The target was the CO040 protein from Tetrapoda.

Target sequence: MLGRVCRPAVSVTAVARAAAVRAHTMPRKEGKEGKGRKTEPPAAAHPAGPVVLDKSGSVLIAVHAKPGSKLNAVTDVTTEAVGVAIAAPPTEGEANAELCLYLSKVLEVRKSEVNLHKGGKSREKVVKISAAITPEVVLEKLKSEASKS

Starting minibinder sequence: SPEDEALKRFMEYLIRKFREYIKKGELPSQEMLYYFVKIAQQLRYLPVPEELKREFKKVFEEYRKANQ

This is the structural model for those sequences.
């Protein structure tokens, strides 16, 4: 019949509702899905990866900058950093501005929402995204961009 | 729908909690902060009253300003 009754955005709404119930009521152990997905290398510590949420609710991206390239590209996404080739001279101001502009396009956020947080003179940079965006979406877009190179 | 009402109540809860975090200078758990951001990310598409969306966005911006 007609009456498309309700198709809530499944990922957002369902997750938010489940989290609300859980966060409200119980301490819980980290539940595991025993689905045979557990293949872990022997690692001493496992950081959250190169894309994390800071205390302000902004996203921080650990970037390994590669200025002096012909083209802007996300070259790789590792557990430590996102490699970014930057189509700008290796001068501090030009490379930093081009990095932030490029990432704003990749992440589909406003240029004003992408700022260099740390590493102005270093290849090891931290970029801060002040848009309302989660680390998982940022990481997904960066991995998608990396697959183009 | 019951799902839409639950979302509305969750958003109202987050607004109340984050106002408390701002007032007391406390930090939310990582899980609370994640869902705060996740709701904000999808805010304009959520099936909730527009006034609630405006209030949520206001608290979100206040929280970020307080913790930048």
């Amino acid at each position: 019949m007609l009456g498309r009754v309700c198709r809530p955005a499944v990922s957002v709404t369902a997750v938010a509702r489940a989290a609300a119930v859980r966060a409200h009521t119980m301490p819980r152990k980290e539940g595991k899905e025993g689905k045979g997905r557990k293949t872990e290398p022997p690692a001493a510590a496992h950081p959250a990866g190169p894309v994390v949420l800071d205390k302000s609710g902004s996203v921080l991206i650990a970037v390994h900058a590669k200025p002096g390239s012909k083209l802007n590209a996300v070259t790789d996404v590792t557990t430590e950093a996102v490699g970014v080739a930057i189509a700008a001279p290796p001068t501090e101001g030009e490379a930093n501005a081009e990095l932030c502009l490029y990432l704003s396009k990749v992440l589909e956020v406003r240029k004003s929402e992408v700022n260099l947080h740390k590493g102005g003179k270093s290849r090891e940079k931290v970029v801060k995204i002040s848009a309302a965006i989660t680390p998982e979406v940022v990481l997904e877009k960066l991995k998608s961009e990396a697959s183009k190179s | 729908s019951p799902e839409d009402e639950a979302l509305k109540r969750f958003m109202e809860y987050l607004i109340r909690k984050f106002r408390e975090y701002i007032k007391k200078g406390e930090l939310p758990s990582q899980e609370m902060l994640y869902y705060f951001v996740k709701i904000a990310q999808q805010l304009r598409y959520l099936p909730v009253p527009e006034e609630l969306k405006r209030e949520f966005k206001k608290v979100f911006e206040e929280y970020r300003k307080a913790n930048q």

All structures and effects on binding described here were computed, and none has been tested experimentally.

In the first trial, Y35E, in the binder's second helix, was predicted to be beneficial for binding. The tyrosine had rested against V15 and A19 in a target helix, whereas the glutamate held no consistent contact. The binder moved, however, so that its Y34 gained contacts with target L53 and P135 and its R64 formed a hydrogen bond to the backbone of target S56. The benefit may therefore have come from repositioning the binder. This variant became the reference, the leading design on which subsequent substitutions were made and against which they were judged.

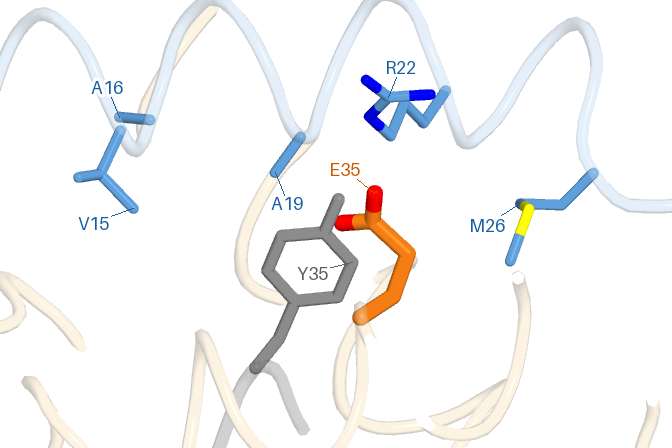
Y35E near target V15, A19 and R22, with the old side chain in gray, the new one in orange and target residues in blue. Throughout, dashed lines are the polar contacts of just the one model drawn; only those that persist from model to model count as bonds in the text.

For predicted binding, Q42D, farther along the same helix, was beneficial. The glutamine had no lasting contact in the reference, and the aspartate only grazed target V15, while binder R64 lost its hold on target S56 and G57 as the binder shifted. These contacts did not explain the gain, although an acidic side chain could suit the arginine-rich N-terminal region of the target. Q42D was carried forward with Y35E in the new reference.

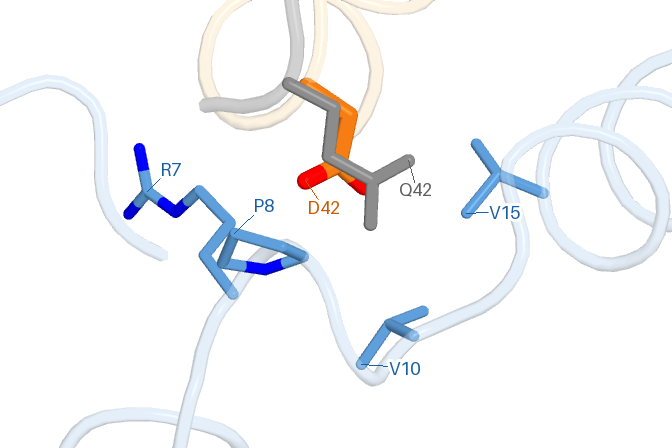
Q42D with target R7, P8, V10 and V15.

In the Y63E variant, modeled binding was much weaker than in the reference. Y63, in the binder's third helix, had lain against target S56 and hydrogen-bonded to the backbone of K55. With glutamate, no reliable binding arrangement emerged. A shorter, charged side chain presumably could replace neither the ring surface nor the hydroxyl at this target loop, and the reference was retained.

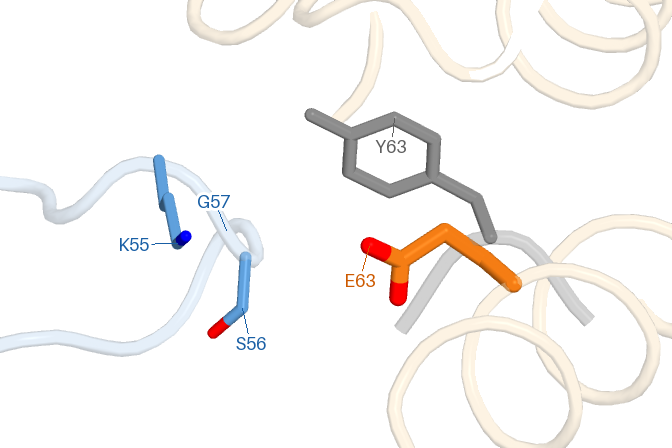
The Y63E variant superimposed on the earlier design's pose, with target K55, S56 and G57.

The next trial introduced F60I, and predicted affinity fell sharply. The phenylalanine, also in the third helix, had covered target A132; isoleucine made no persistent contact, and the binder shifted. Because both residues are hydrophobic, the loss probably reflected the shorter reach and branched shape of isoleucine.

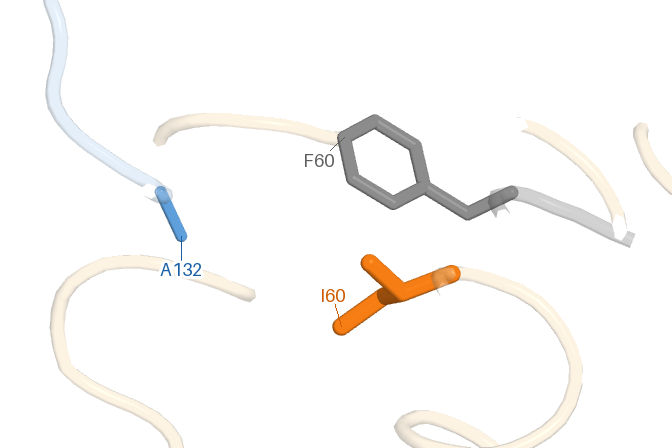
F60I beside target A132.

With Y45M, computed binding stayed about where it was. The tyrosine, late in the binder's second helix, had leaned on target R7, and methionine gave up that contact as the binder moved. Although aromatic rings can interact favorably with arginine, this pairing appeared to contribute little. The substitution was not adopted.

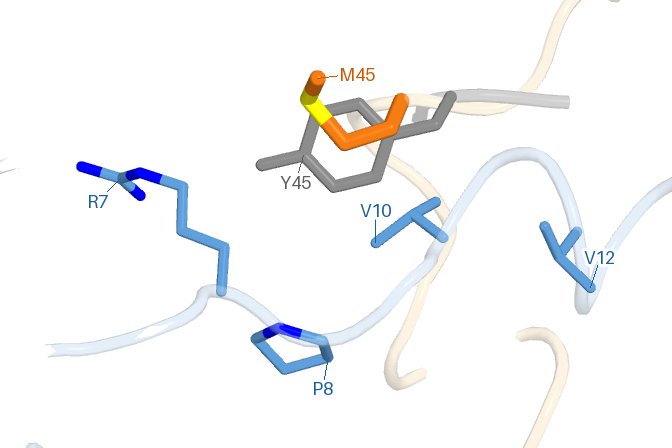
Y45M with target R7, P8, V10 and V12.

Applied to the reference, V37M was predicted to be highly detrimental. From the binder's second helix, the valine had contacted target L53, G57 and T134. Methionine kept L53 and G57 but lost T134, as did binder Y34 and K38 in the shifted complex. The longer side chain seemed to crowd a site suited to a compact one, displacing the helix from T134.

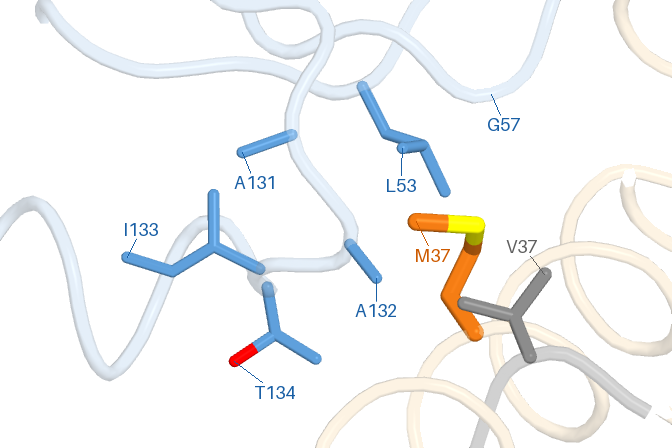
V37M among target L53, G57, I133 and T134.

For binding in the model, Q41R was strongly unfavorable. Q41, one turn beyond V37 on the binder, had touched target I133, T134 and V137 and hydrogen-bonded to both the side chain and backbone of T134. Arginine retained those neighbors and added A132, but lost the backbone bond, and binder V37 and K38 slipped off T134. The added contact apparently could not replace the fit of the glutamine amide, which can both donate and accept hydrogen bonds.

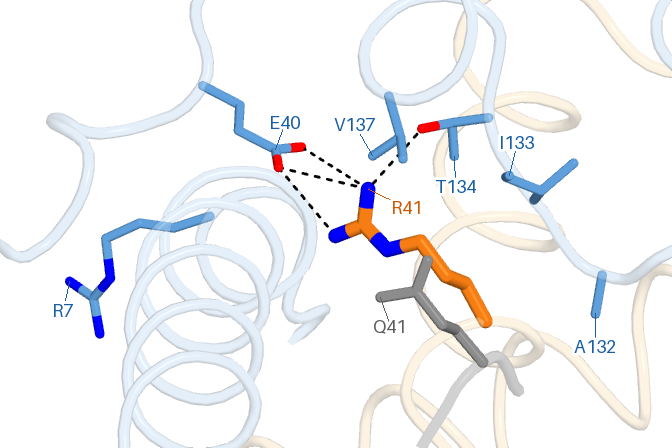
Q41R with target A132, I133, T134 and V137.

The Q30Y variant was expected to bind about as strongly as the reference. Early in the binder's second helix, the glutamine had only brushed target L53, whereas tyrosine made fuller contact and the binder shifted. A ring suits a leucine neighbor, but the added packing brought no clear advantage and was not kept.

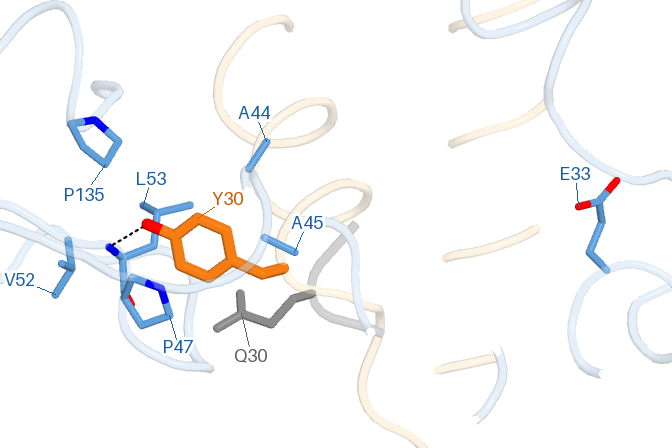
Q30Y near target P47, V52, L53 and P135.

When K38R was tried, predicted affinity was essentially maintained. Both side chains lay against target T134 from the binder's second helix, despite some movement of the binder. Their shared length and positive charge plausibly made them interchangeable, and lysine remained in the reference.

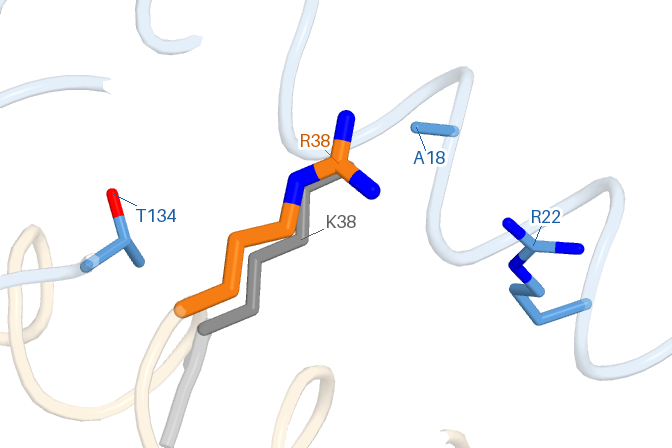
K38R with target A18, R22 and T134.

With Y34F, modeled binding became far worse. The tyrosine, in the binder's second helix, had packed against target T134 and P135 and hydrogen-bonded to E136. Phenylalanine preserved the packing but lacked the hydroxyl needed for that bond, and a new contact between binder Y45 and target C6 in the shifted complex did not compensate. Since only the hydroxyl was removed, the result pointed to the bond with E136 as an important anchor.

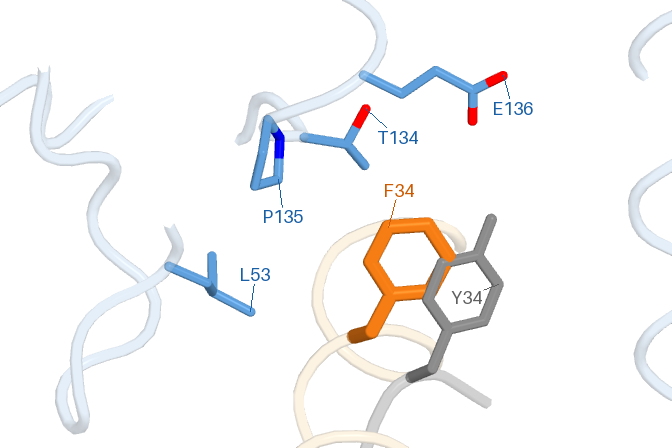
Y34F with target L53, T134, P135 and E136.

In this binder, F60Y was predicted to be roughly neutral and was not carried forward. Tyrosine covered target A132 as phenylalanine had, and a shift restored the bond from binder R64 to the backbone of target S56 without evident benefit. Together with F60I, this suggested that the position needed an aromatic ring and tolerated an added hydroxyl.

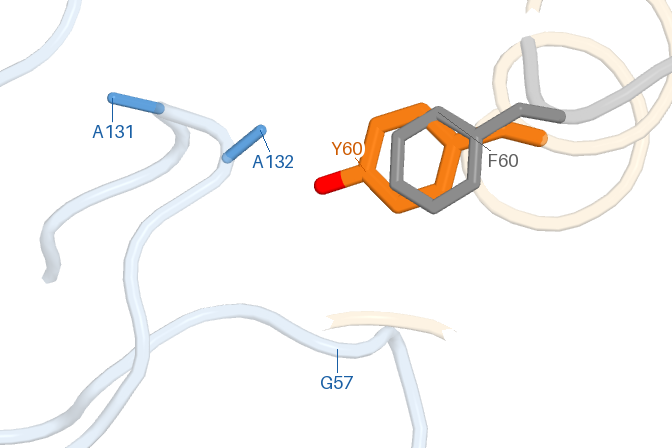
F60Y with target G57, A131 and A132.

For computed binding, L33I was detrimental. The leucine, in the binder's second helix, had spanned target L53, K55 and G57, whereas isoleucine missed G57. The binder moved and its R64 regained target S56 and G57, but this did not offset the loss. As the two residues are isomers, branching nearer the backbone probably fitted this target turn less well.

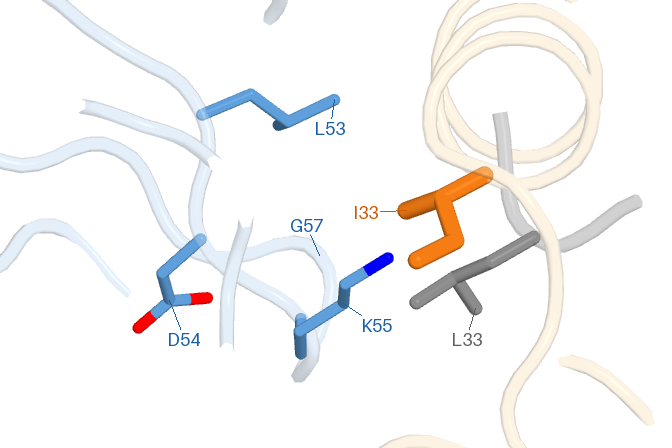
L33I with target L53, D54, K55 and G57.

In the Y45F variant, predicted binding was comparable to that of the reference, which again stood. Phenylalanine, like methionine before it, did not maintain the tyrosine's contact with target R7. Two replacements had now lost that contact at little cost, supporting the inference that it was dispensable.

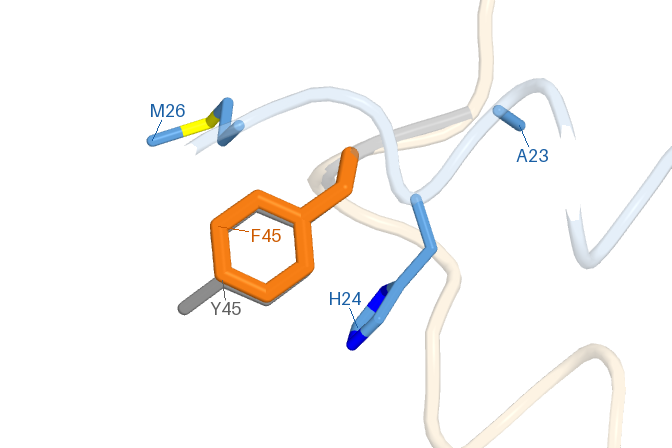
Y45F with target A23, H24 and M26, the old binder superimposed on the new pose.

The following trial introduced Q30D, and expected affinity dropped steeply. Aspartate lost the glutamine's light touch on target L53, and the binder shifted. So small a contact could hardly explain the effect. Given that uncharged glutamine and tyrosine were both tolerated, a negative charge may have been unfavorable beside the hydrophobic leucine or acidic target residues.

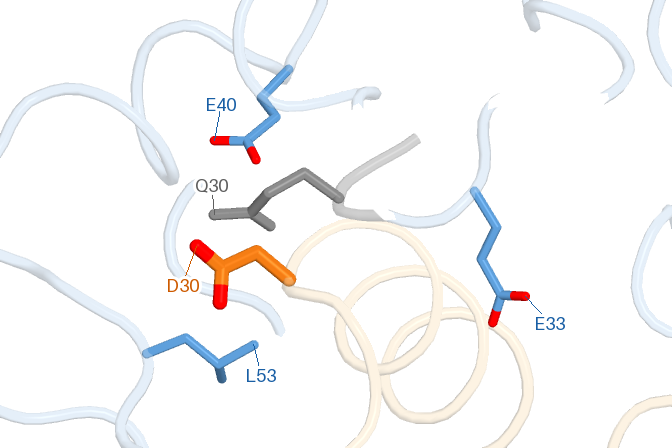
Q30D with target E33, E40 and L53.

As for E31H, modeled binding was little changed. Neither glutamate nor histidine at this position in the binder's second helix engaged the target consistently, although the binder moved. Removing the charge thus seemed unimportant, and glutamate was retained.

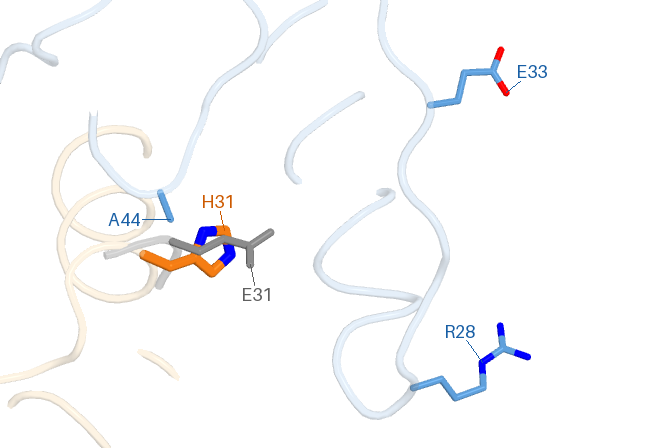
E31H with target R28, E33 and A44.

Applied to the reference, D42V was predicted to weaken binding. Valine lost the aspartate's marginal contact with target V15. In the shifted complex, binder Y34 lost its packing on target T134 and its bond to E136, and binder Q41 no longer packed against T134. Since aspartate outperformed both glutamine and valine, its charge may have helped orient the helix, although no direct charge pairing was evident.

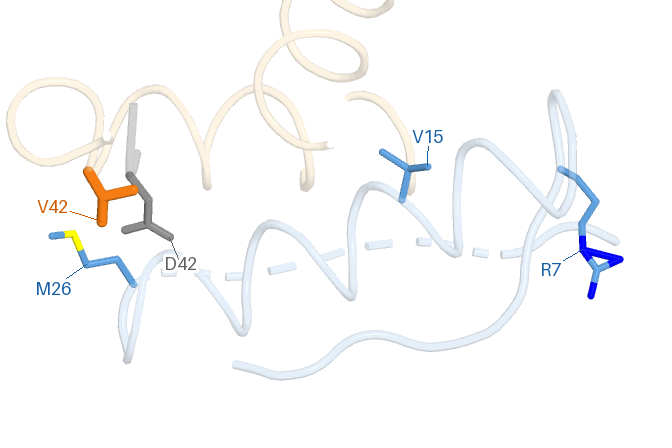
D42V with target R7, V15 and M26.

For predicted binding, Y63L was severely detrimental. Leucine could not reproduce the tyrosine's hydrogen bond to the backbone of target K55 and scarcely reached S56. The binder shifted, and an added contact between its Y34 and target E136 did not make up the deficit. With both a charged and a hydrophobic replacement disfavored, the site appeared to need tyrosine, though neither trial separated the roles of ring and hydroxyl.

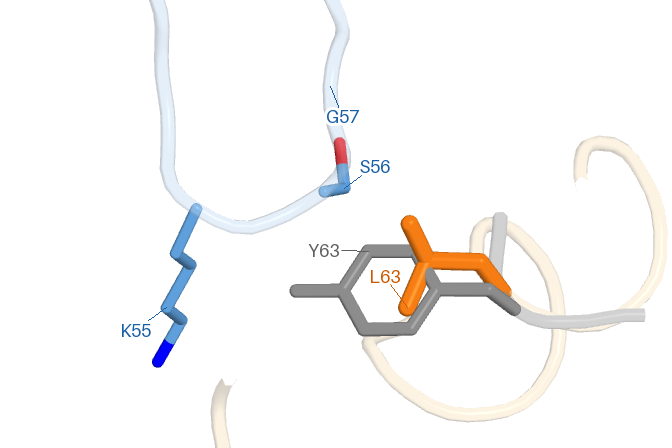
Y63L with target K55, S56 and G57.

The Q41S variant was computed to bind more weakly than the reference. Serine only skimmed target A132, I133 and T134, losing V137 and both of the glutamine's hydrogen bonds to T134 as the binder moved. The penalty was smaller than with arginine, suggesting that underfilling this site was less disruptive than introducing a long, charged side chain.

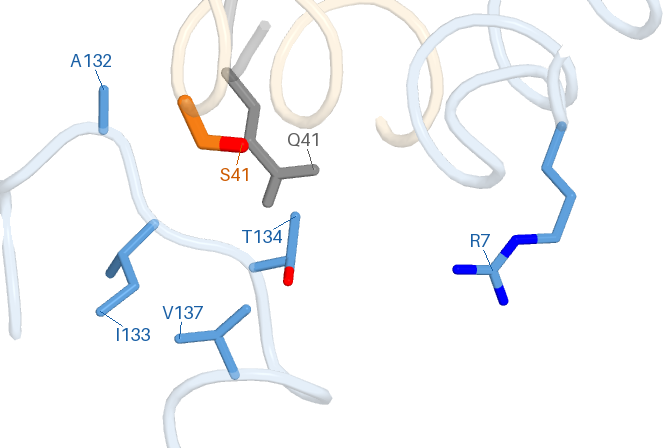
Q41S with target A132, I133, T134 and V137.

With E31R, predicted affinity was approximately unchanged. The glutamate had no stable partner, and arginine made only glancing contact with target R22. Acidic, basic and largely neutral side chains thus performed alike, as expected of a peripheral position, and the substitution was not adopted.

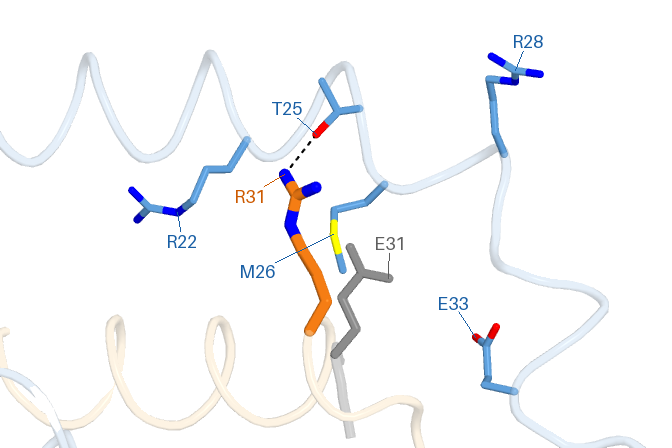
E31R with target R22, T25, M26 and R28.

The best design overall was Y35E/Q42D, which was predicted to bind far better than the starting minibinder and had a confidently modeled interface. In this model, binder E35 lay against target R22, a plausible partner for its negative charge.

Final sequence: SPEDEALKRFMEYLIRKFREYIKKGELPSQEMLYEFVKIAQDLRYLPVPEELKREFKKVFEEYRKANQ

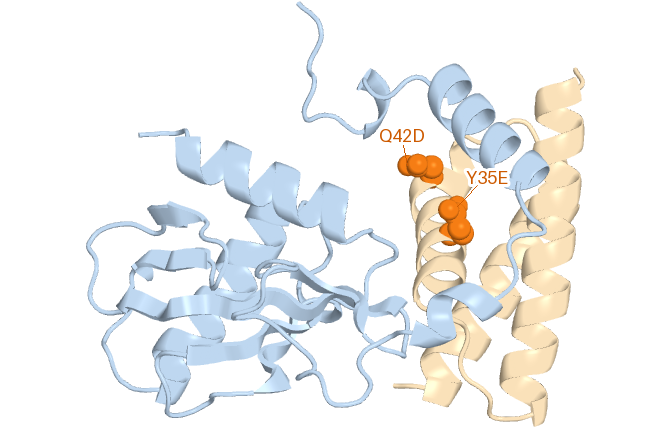
The complete final complex, with the target in pale blue, the binder in pale orange and the side chains that differ from the start as orange spheres.

Overall, the predictions favored a binder that gripped two parts of the target, L53 to G57 and A132 to V137. At the first, they favored leucine at binder position 33 and tyrosine at 63, hydrogen-bonded to the target K55 backbone, with a compact valine at 37 bridging to the second. There, they favored tyrosine at 34 to bond with target E136, glutamine at 41 to bond with target T134, lysine or arginine at 38, and an aromatic ring at 60 over target A132. Glutamate at 35 and aspartate at 42 were preferred on the side facing the target's N-terminal region, for less certain reasons, while binder positions 31 and 45 tolerated the changes tried. The predictions argued against aspartate at 30, isoleucine at 33 or 60, valine at 42, longer side chains at 37 or 41, and any replacement that sacrificed the hydrogen bonds of binder Y34, Q41 or Y63.